Engineer: The target is a phage tail assembly protein from Bacillota.

Target sequence: MAYEQKKDTINGVDYTFQKVPPREWVKIRQRCKDKNGQALEEKLYDEILSHIVVTPKITMDDFEEVEDMEAVMEAAITFQCRRAETV

Starting minibinder: SLFEALASLPRERGLEVARRVEERLRARGRDPELPVAVLEMIARGEGSRRESRRAFLQAMAFPGDFVNVLAEALAQ

Structure prediction before any mutation:
Amino acid sequence: MAYEQKKDTINGVDYTFQKVPPREWVKIRQRCKDKNGQALEEKLYDEILSHIVVTPKITMDDFEEVEDMEAVMEAAITFQCRRAETV
Amino acid sequence: SLFEALASLPRERGLEVARRVEERLRARGRDPELPVAVLEMIARGEGSRRESRRAFLQAMAFPGDFVNVLAEALAQ
Repeated sequence: MAYEQKKDTINGVDYTFQKVPPREWVKIRQRCKDKNGQALEEKLYDEILSHIVVTPKITMDDFEEVEDMEAVMEAAITFQCRRAETV
Repeated sequence: SLFEALASLPRERGLEVARRVEERLRARGRDPELPVAVLEMIARGEGSRRESRRAFLQAMAFPGDFVNVLAEALAQ
């Protein structure tokens, strides 16, 4: 079943984000922690690009600037975690 | 972005947002320690902007309600 999608333009590139189901988001978060509960940052970003960013199909290596990559990560996480609402 | 909105606030306004977030997380039965610490770090200007943004991204991803609670607190 397809979940909610959002289109956003970040630094001139058109992204489509898709929410993953809540169970899958929990699994992603669990995979992205080490034994001490610390975030595995690189793994988290890979998971986001693999599962939440539908288009374009890209990897961390496709970004020229860290600031651009982080803007995409913020937008994707915001979309995944925000309730659908009419504000 | 939520990070930019938060980071642009004067110190006292940023600390007020942190208090609102703490209250709302506790009301939802969530542990506020990590997200509130990140918000206070940003409000006080502690660390570099880069360090603050990295900490913020992790706080967004891991405490489940943080994004919604922060957005509500900023809208007030």

Analyst: All structures and binding changes here are computed predictions, not measurements.

Engineer: Does changing the binder's glutamate 12 to arginine and leucine 57 to isoleucine strengthen its hold?

Analyst: No, predicted binding stays roughly where it was, so neither is kept. Position 12, in helix 2, makes no stable target contact either way. In helix 4, Ile57 still meets target Glu70 and Glu74 but loses Met73, while binder Arg50 and Phe56 gain contacts.

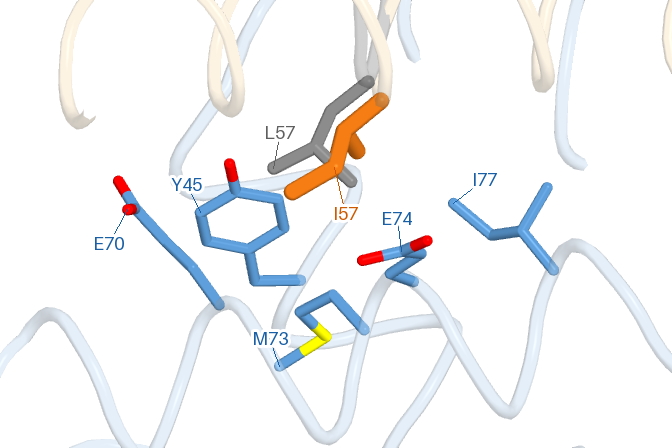
Leucine 57 to isoleucine, with the old side chain gray, the new one orange, and target Tyr45, Glu70, Met73, Glu74 and Ile77 blue. Throughout, dashed lines are the polar contacts of just the one model drawn; only those that persist from model to model count as bonds in the text.

Engineer: Quick question: does aspartate 65 to glycine make it bind better?

Analyst: No, modelled binding is about the same, and the starting design stays. Neither loop residue steadily touches the target. Elsewhere, binder Phe56 reaches target Glu74, while binder Gln58 leaves target Ala39.

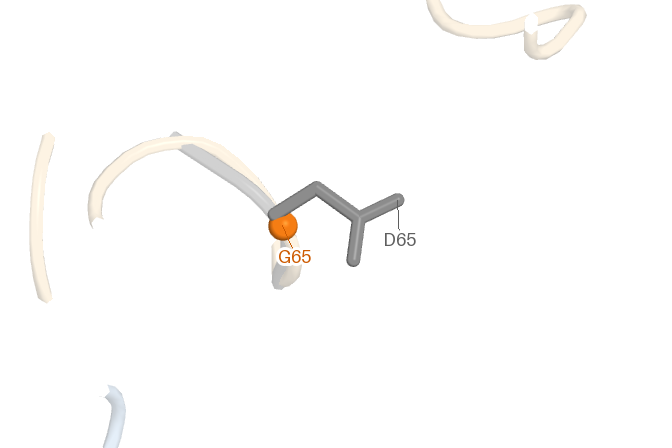
Aspartate 65 to glycine, with no target residue close enough to draw.

Engineer: True or false: leucine 57 to isoleucine alone would favor binding.

Analyst: False; predicted binding is essentially unaffected, so leucine stays. Isoleucine, similarly sized and hydrophobic, lies against the same target residues, Glu70, Met73 and Glu74. Binder Phe56 gains target Glu74, and binder Met60 loses target Thr78.

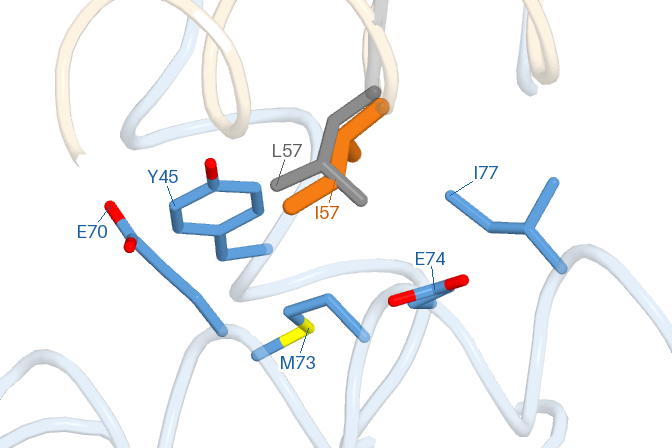
Leucine 57 to isoleucine, beside target Glu70, Met73 and Glu74.

Engineer: Does glycine 64 to proline strengthen the hold?

Analyst: Yes, it strengthens predicted binding and joins the best design so far. Either loop residue only grazes target Arg29, but binder Phe62 now also rests against target Cys32. Proline restricts the backbone, so it may steady the end of helix 4, where Phe62 sits.

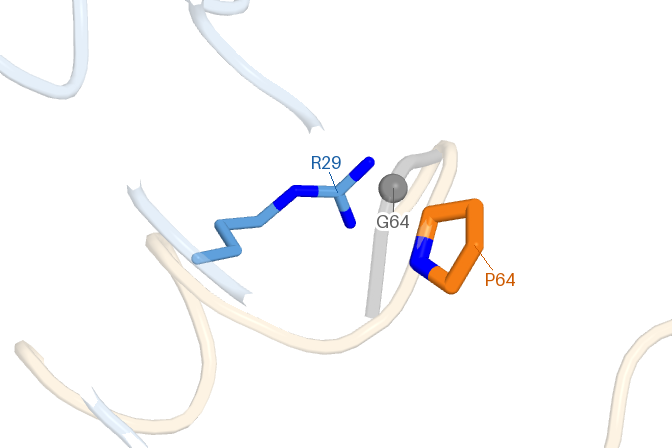
Glycine 64 to proline, near target Arg29.

Engineer: Does glutamine 58 to valine make that design bind better?

Analyst: No, computed binding stays about the same, and glutamine remains. On helix 4, valine keeps the contact with target Ala39 and adds Glu41, but a small nonpolar group probably offers that charged residue little.

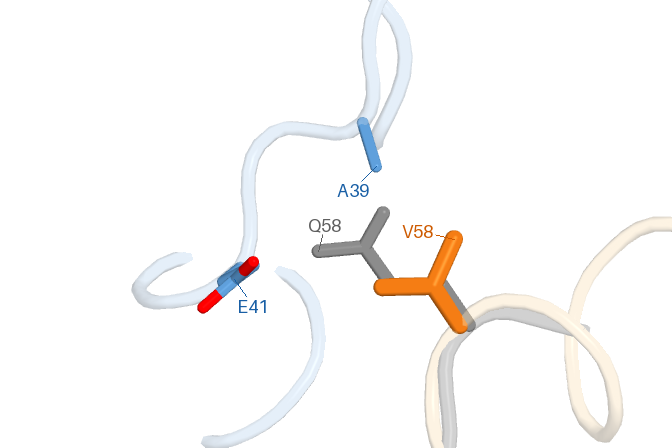
Glutamine 58 to valine, beside target Ala39 and Glu41.

Engineer: True or false: relative to the best design so far, leucine 57 to tyrosine would favor binding.

Analyst: False; it is predicted to disfavor binding strongly. Leu57 currently nestles among target Tyr45, Glu70, Met73 and Glu74. With tyrosine, the binder cannot be placed reliably. Since isoleucine is tolerated, the larger ring may simply not fit.

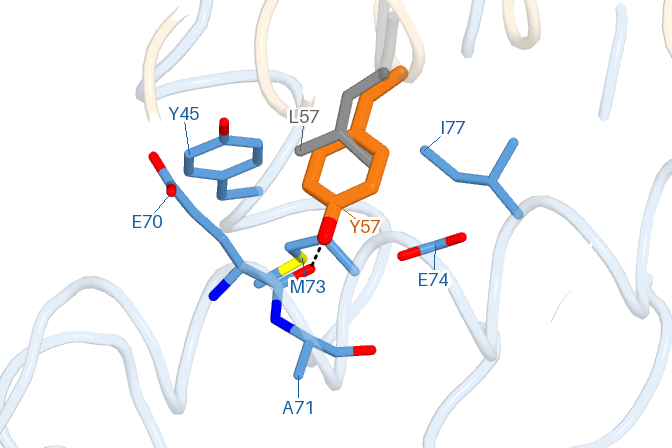
Leucine 57 to tyrosine, with target Tyr45, Glu70, Met73 and Glu74.

Engineer: Does phenylalanine 62 to arginine tighten the hold?

Analyst: No, predicted binding gets much weaker. The ring lies against target Arg29, Cys32, Lys33, Ala39 and Leu44. Arginine keeps the backbone hydrogen bond to target Arg29 and adds a bond to the backbone of target Gly37, but gives up that packing and brings positive charge near target Lys33. Both drawbacks probably matter.

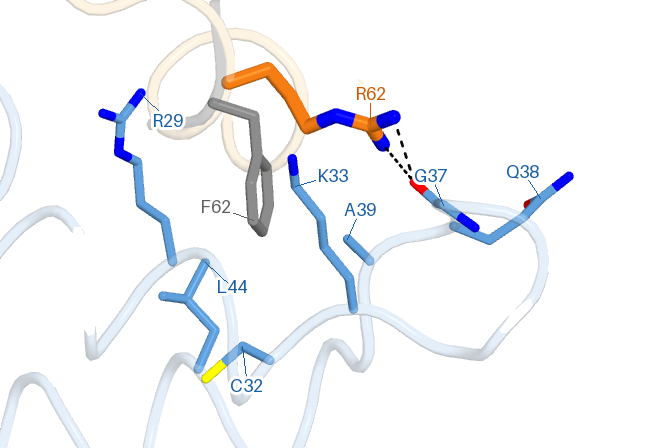
Phenylalanine 62 to arginine, among target Arg29, Cys32, Lys33, Gly37, Ala39 and Leu44.

Engineer: Quick question: does phenylalanine 56 to asparagine improve binding?

Analyst: No, it is expected to bind far worse, with no dependable bound arrangement. Phe56 only brushes target Glu74, so contacts don't explain the loss. The ring may support the binder's own fold, and asparagine, a poor helix former, could unsettle helix 4.

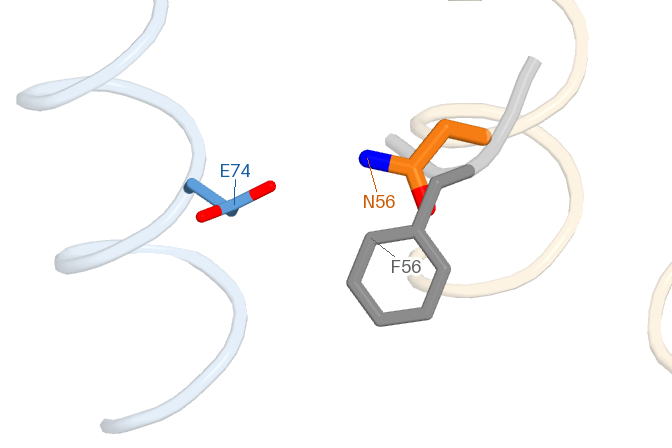
Phenylalanine 56 to asparagine, near target Glu74.

Engineer: True or false: alanine 61 to leucine would favor binding.

Analyst: False; modelled binding weakens. On helix 4, alanine meets target Ile77. Leucine adds target Trp25 and Leu44, plus a backbone hydrogen bond to Arg29. However, binder Phe62 loses its packing against target Arg29 and Cys32, and binder Leu57 loses target Tyr45. The extra bulk seems to displace useful neighbors.

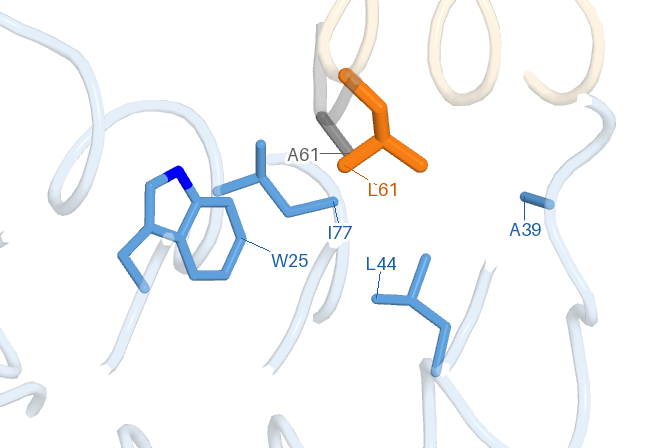
Alanine 61 to leucine, among target Trp25, Ala39, Leu44 and Ile77.

Engineer: Does glutamate 16 to arginine strengthen the hold?

Analyst: No, predicted binding hardly moves. Neither residue at this helix 2 position makes lasting target contact, which probably explains why reversing the charge matters little. Pro64 is still the only substitution carried forward.

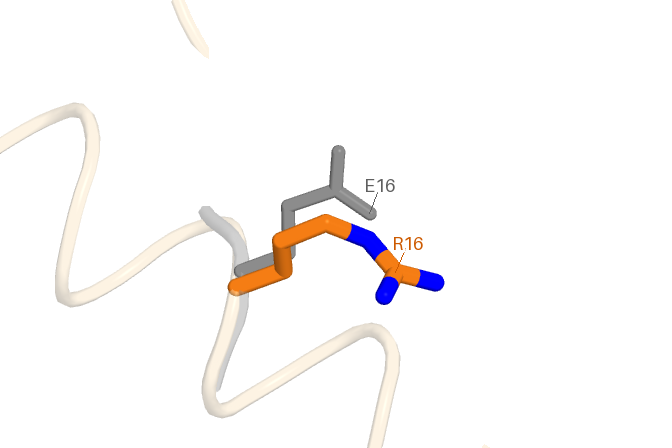
Glutamate 16 to arginine, with no target residue within drawing range.

Engineer: Does methionine 60 to leucine make it bind better?

Analyst: Yes, computed binding goes up, and Leu60 is kept. Methionine presses against target Glu74, Ile77 and Thr78, whereas leucine only skims those and Cys81. Binder Phe56, however, now settles against target Glu74. The shorter, less flexible side chain may help helix 4 seat itself, though its own contacts don't explain the gain.

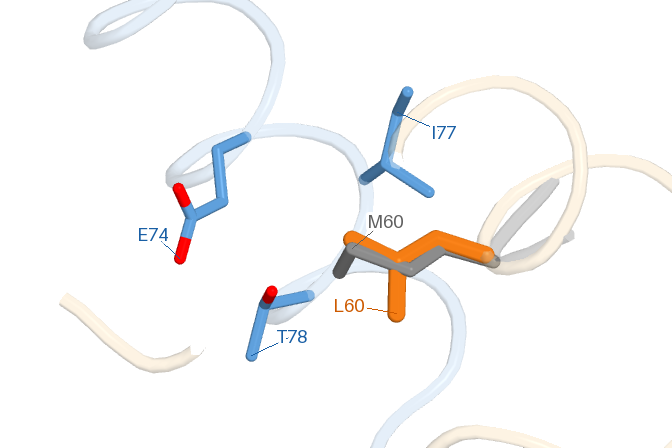
Methionine 60 to leucine, beside target Glu74, Ile77 and Thr78.

Engineer: True or false: combining leucine 57 to isoleucine with aspartate 65 to glycine would now favor binding.

Analyst: True, predicted binding improves, and both are kept. Ile57 retains target Glu70, Met73 and Glu74 but loses Tyr45. Position 65 still has no stable contact, and binder Leu60 closes onto target Glu74. Each substitution alone is neutral in the starting design, so the gain may depend on their pairing or on Pro64 and Leu60.

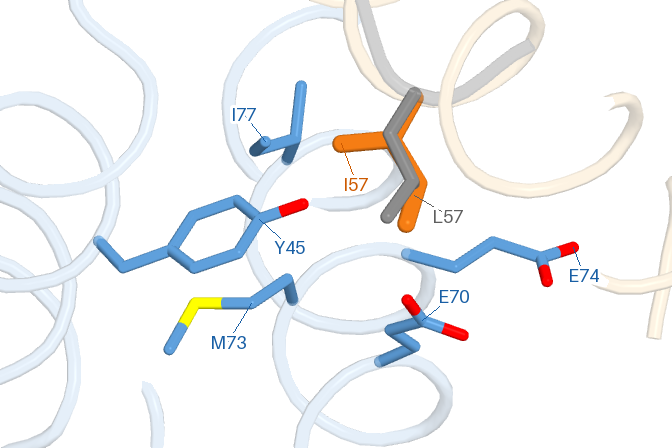
Leucine 57 to isoleucine, with target Tyr45, Glu70, Met73 and Glu74.

Engineer: Do leucine 60 to histidine and valine 67 to serine strengthen the hold?

Analyst: No, modelled binding falls sharply, and the binder's placement becomes uncertain. Leu60 contacts target Glu74, while binder Val67, in helix 5, covers target Thr78, Cys81 and Arg82. Making both polar probably spoils hydrophobic packing, but this step cannot separate their effects.

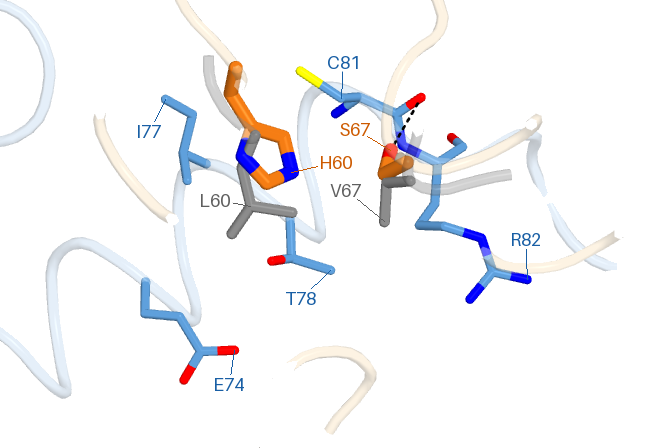
Leucine 60 to histidine and valine 67 to serine, with target Glu74, Ile77, Thr78, Cys81 and Arg82.

Engineer: Quick question: does glutamine 76 to aspartate improve binding?

Analyst: No, predicted binding stays about the same, so glutamine remains. This is the binder's last residue, in a loop, and neither side chain engages the target consistently.

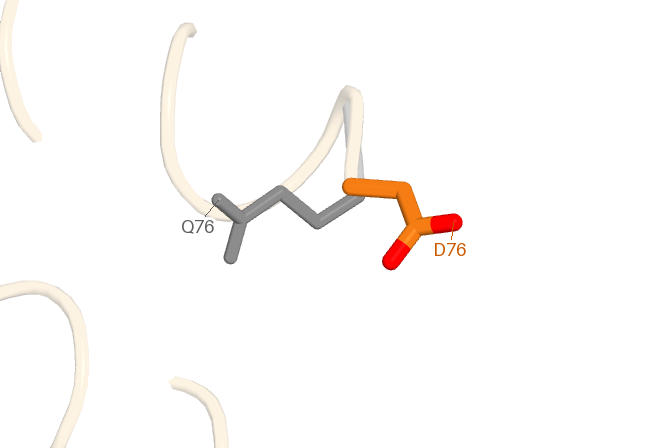
Glutamine 76 to aspartate, with no target residue near enough to show.

Engineer: True or false: arginine 54 to tyrosine with asparagine 68 to tryptophan would favor binding.

Analyst: False; predicted binding is far worse, with no trustworthy bound structure. In helix 4, Arg54 forms a salt bridge with target Glu41. In helix 5, Asn68 hydrogen bonds to the backbone of target Cys81 and Arg83 and lies against Arg82 and Arg83. Bulky aromatics probably cannot reproduce those interactions, though either substitution could dominate the loss.

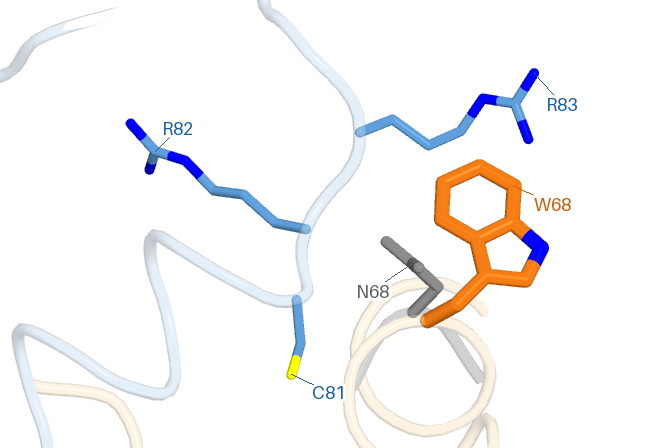
Asparagine 68 to tryptophan, with target Cys81, Arg82 and Arg83.

Engineer: Does arginine 53 to tyrosine strengthen the hold?

Analyst: No, computed binding gets much weaker. Arg53, on helix 4, touches target Ala71 and forms a salt bridge with target Glu74. Tyrosine meets target Glu70 and Glu74 and hydrogen bonds to the latter, but has no charge. Binder Arg50 also loses its bridge to target Glu70, and binder Ile57 leaves target Met73. This acidic patch appears to need positive partners.

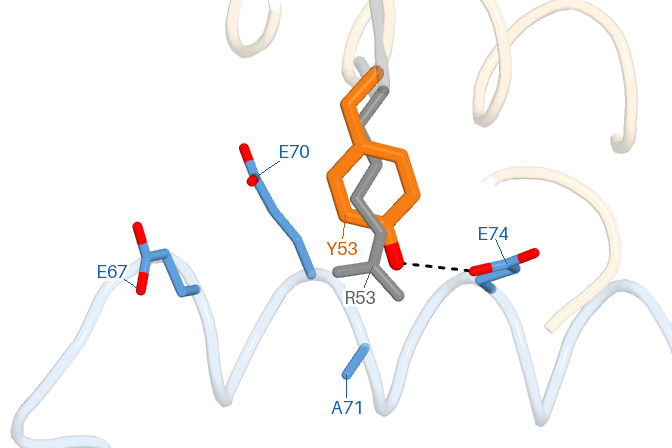
Arginine 53 to tyrosine, beside target Glu67, Glu70, Ala71 and Glu74.

Engineer: Do arginine 50 to tryptophan and glutamine 58 to tyrosine make it bind better?

Analyst: No, it is predicted to bind worse. On helix 4, Trp50 keeps contact with target Val66 but trades the salt bridge to target Glu70 for a hydrogen bond. Tyr58 reaches beyond target Ala39 to Leu44 and Glu41, hydrogen bonding to the latter, while binder Phe62 loses target Cys32. The losses may outweigh the added contacts, but neither substitution is isolated.

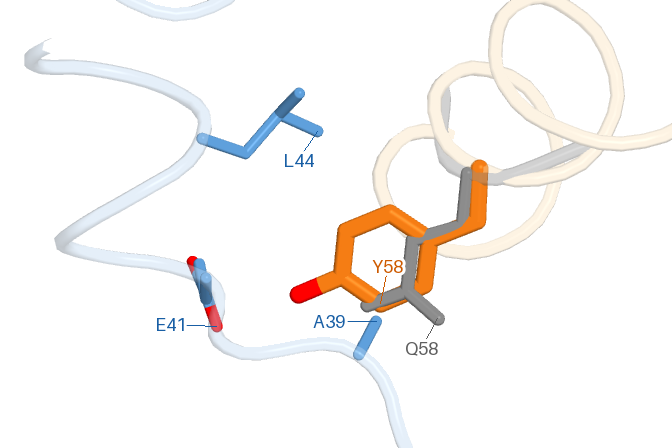
Glutamine 58 to tyrosine, beside target Ala39, Glu41 and Leu44.

Engineer: True or false: proline 63 to asparagine with valine 69 to alanine would favor binding.

Analyst: True, modelled binding improves, and both enter the best design so far. In the loop, Pro63 grazes target Arg29, whereas Asn63 has no stable contact, nor does either residue at position 69 in helix 5. Binder Leu60 loses its packing against target Glu74, and binder Phe62 its backbone hydrogen bond to target Arg29. The contacts don't explain this gain, and neither substitution can be credited alone.

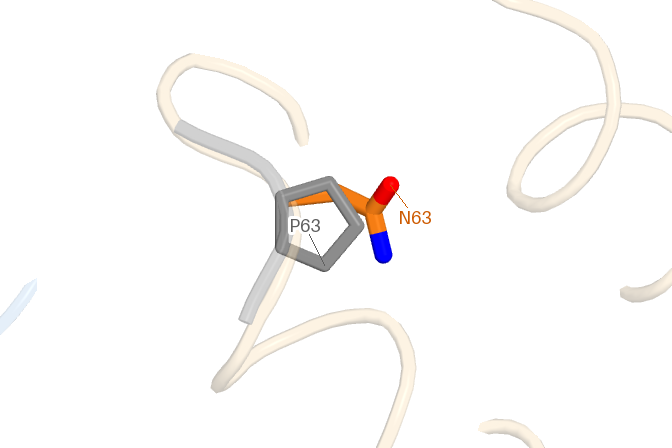
Proline 63 to asparagine, with no target residue close enough to appear.

Engineer: Does arginine 54 to leucine strengthen the hold?

Analyst: No, predicted binding gets weaker, so arginine stays. Leucine still touches target Glu41 but cannot form the salt bridge, suggesting that charge matters here beyond simple contact.

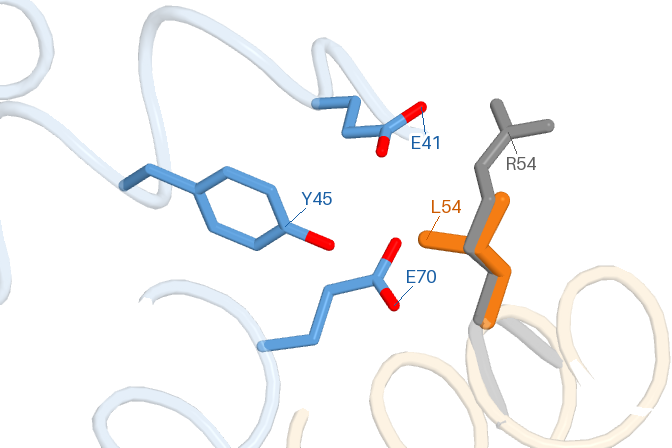
Arginine 54 to leucine, with target Glu41, Tyr45 and Glu70.

Engineer: Which design is best overall?

Analyst: The one carrying Ile57, Leu60, Asn63, Pro64, Gly65 and Ala69. It is predicted to bind far better than the starting design, with a confidently modelled interface.

Final sequence: SLFEALASLPRERGLEVARRVEERLRARGRDPELPVAVLEMIARGEGSRRESRRAFIQALAFNPGFVNALAEALAQ

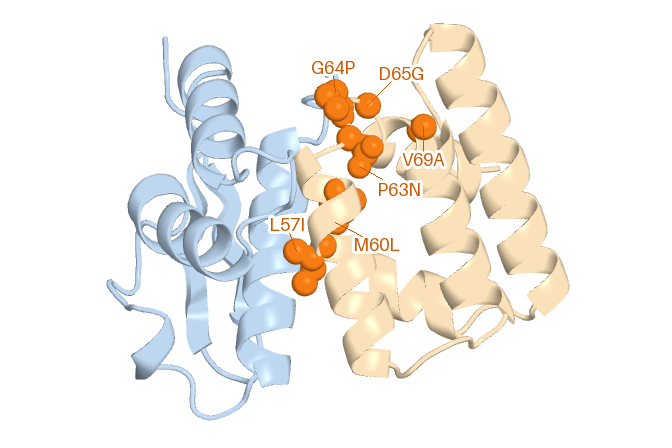
The final complex, with the target pale blue, the binder pale orange and side chains that differ from the start as orange spheres.

Engineer: What does this target want from a binder?

Analyst: The predictions favor positive charges facing its glutamates, with binder Arg53 paired to target Glu74 and binder Arg54 to target Glu41. The backbone of binder Leu2 and Phe3 also hydrogen bonds to target Glu74, and binder Asn68 bonds to the backbone of target Cys81 and Arg83.

They also favor hydrophobic side chains of matching size. Binder Phe62 fits the patch around target Cys32 and Leu44, isoleucine or leucine at binder position 57 suits target Met73, and the small binder Ala61 suits target Ile77. Retaining binder Phe56 and Leu60 is favored too. Binder Val67 covers target Thr78, Cys81 and Arg82, though the evidence for it and Asn68 comes from paired substitutions. Proline at binder position 64 helps with almost no direct contact, possibly by shaping the loop.

The predictions argue against removing the salt bridges, placing arginine at binder position 62, or crowding positions 57 and 61. A bigger side chain can touch more of the target and still lower predicted binding.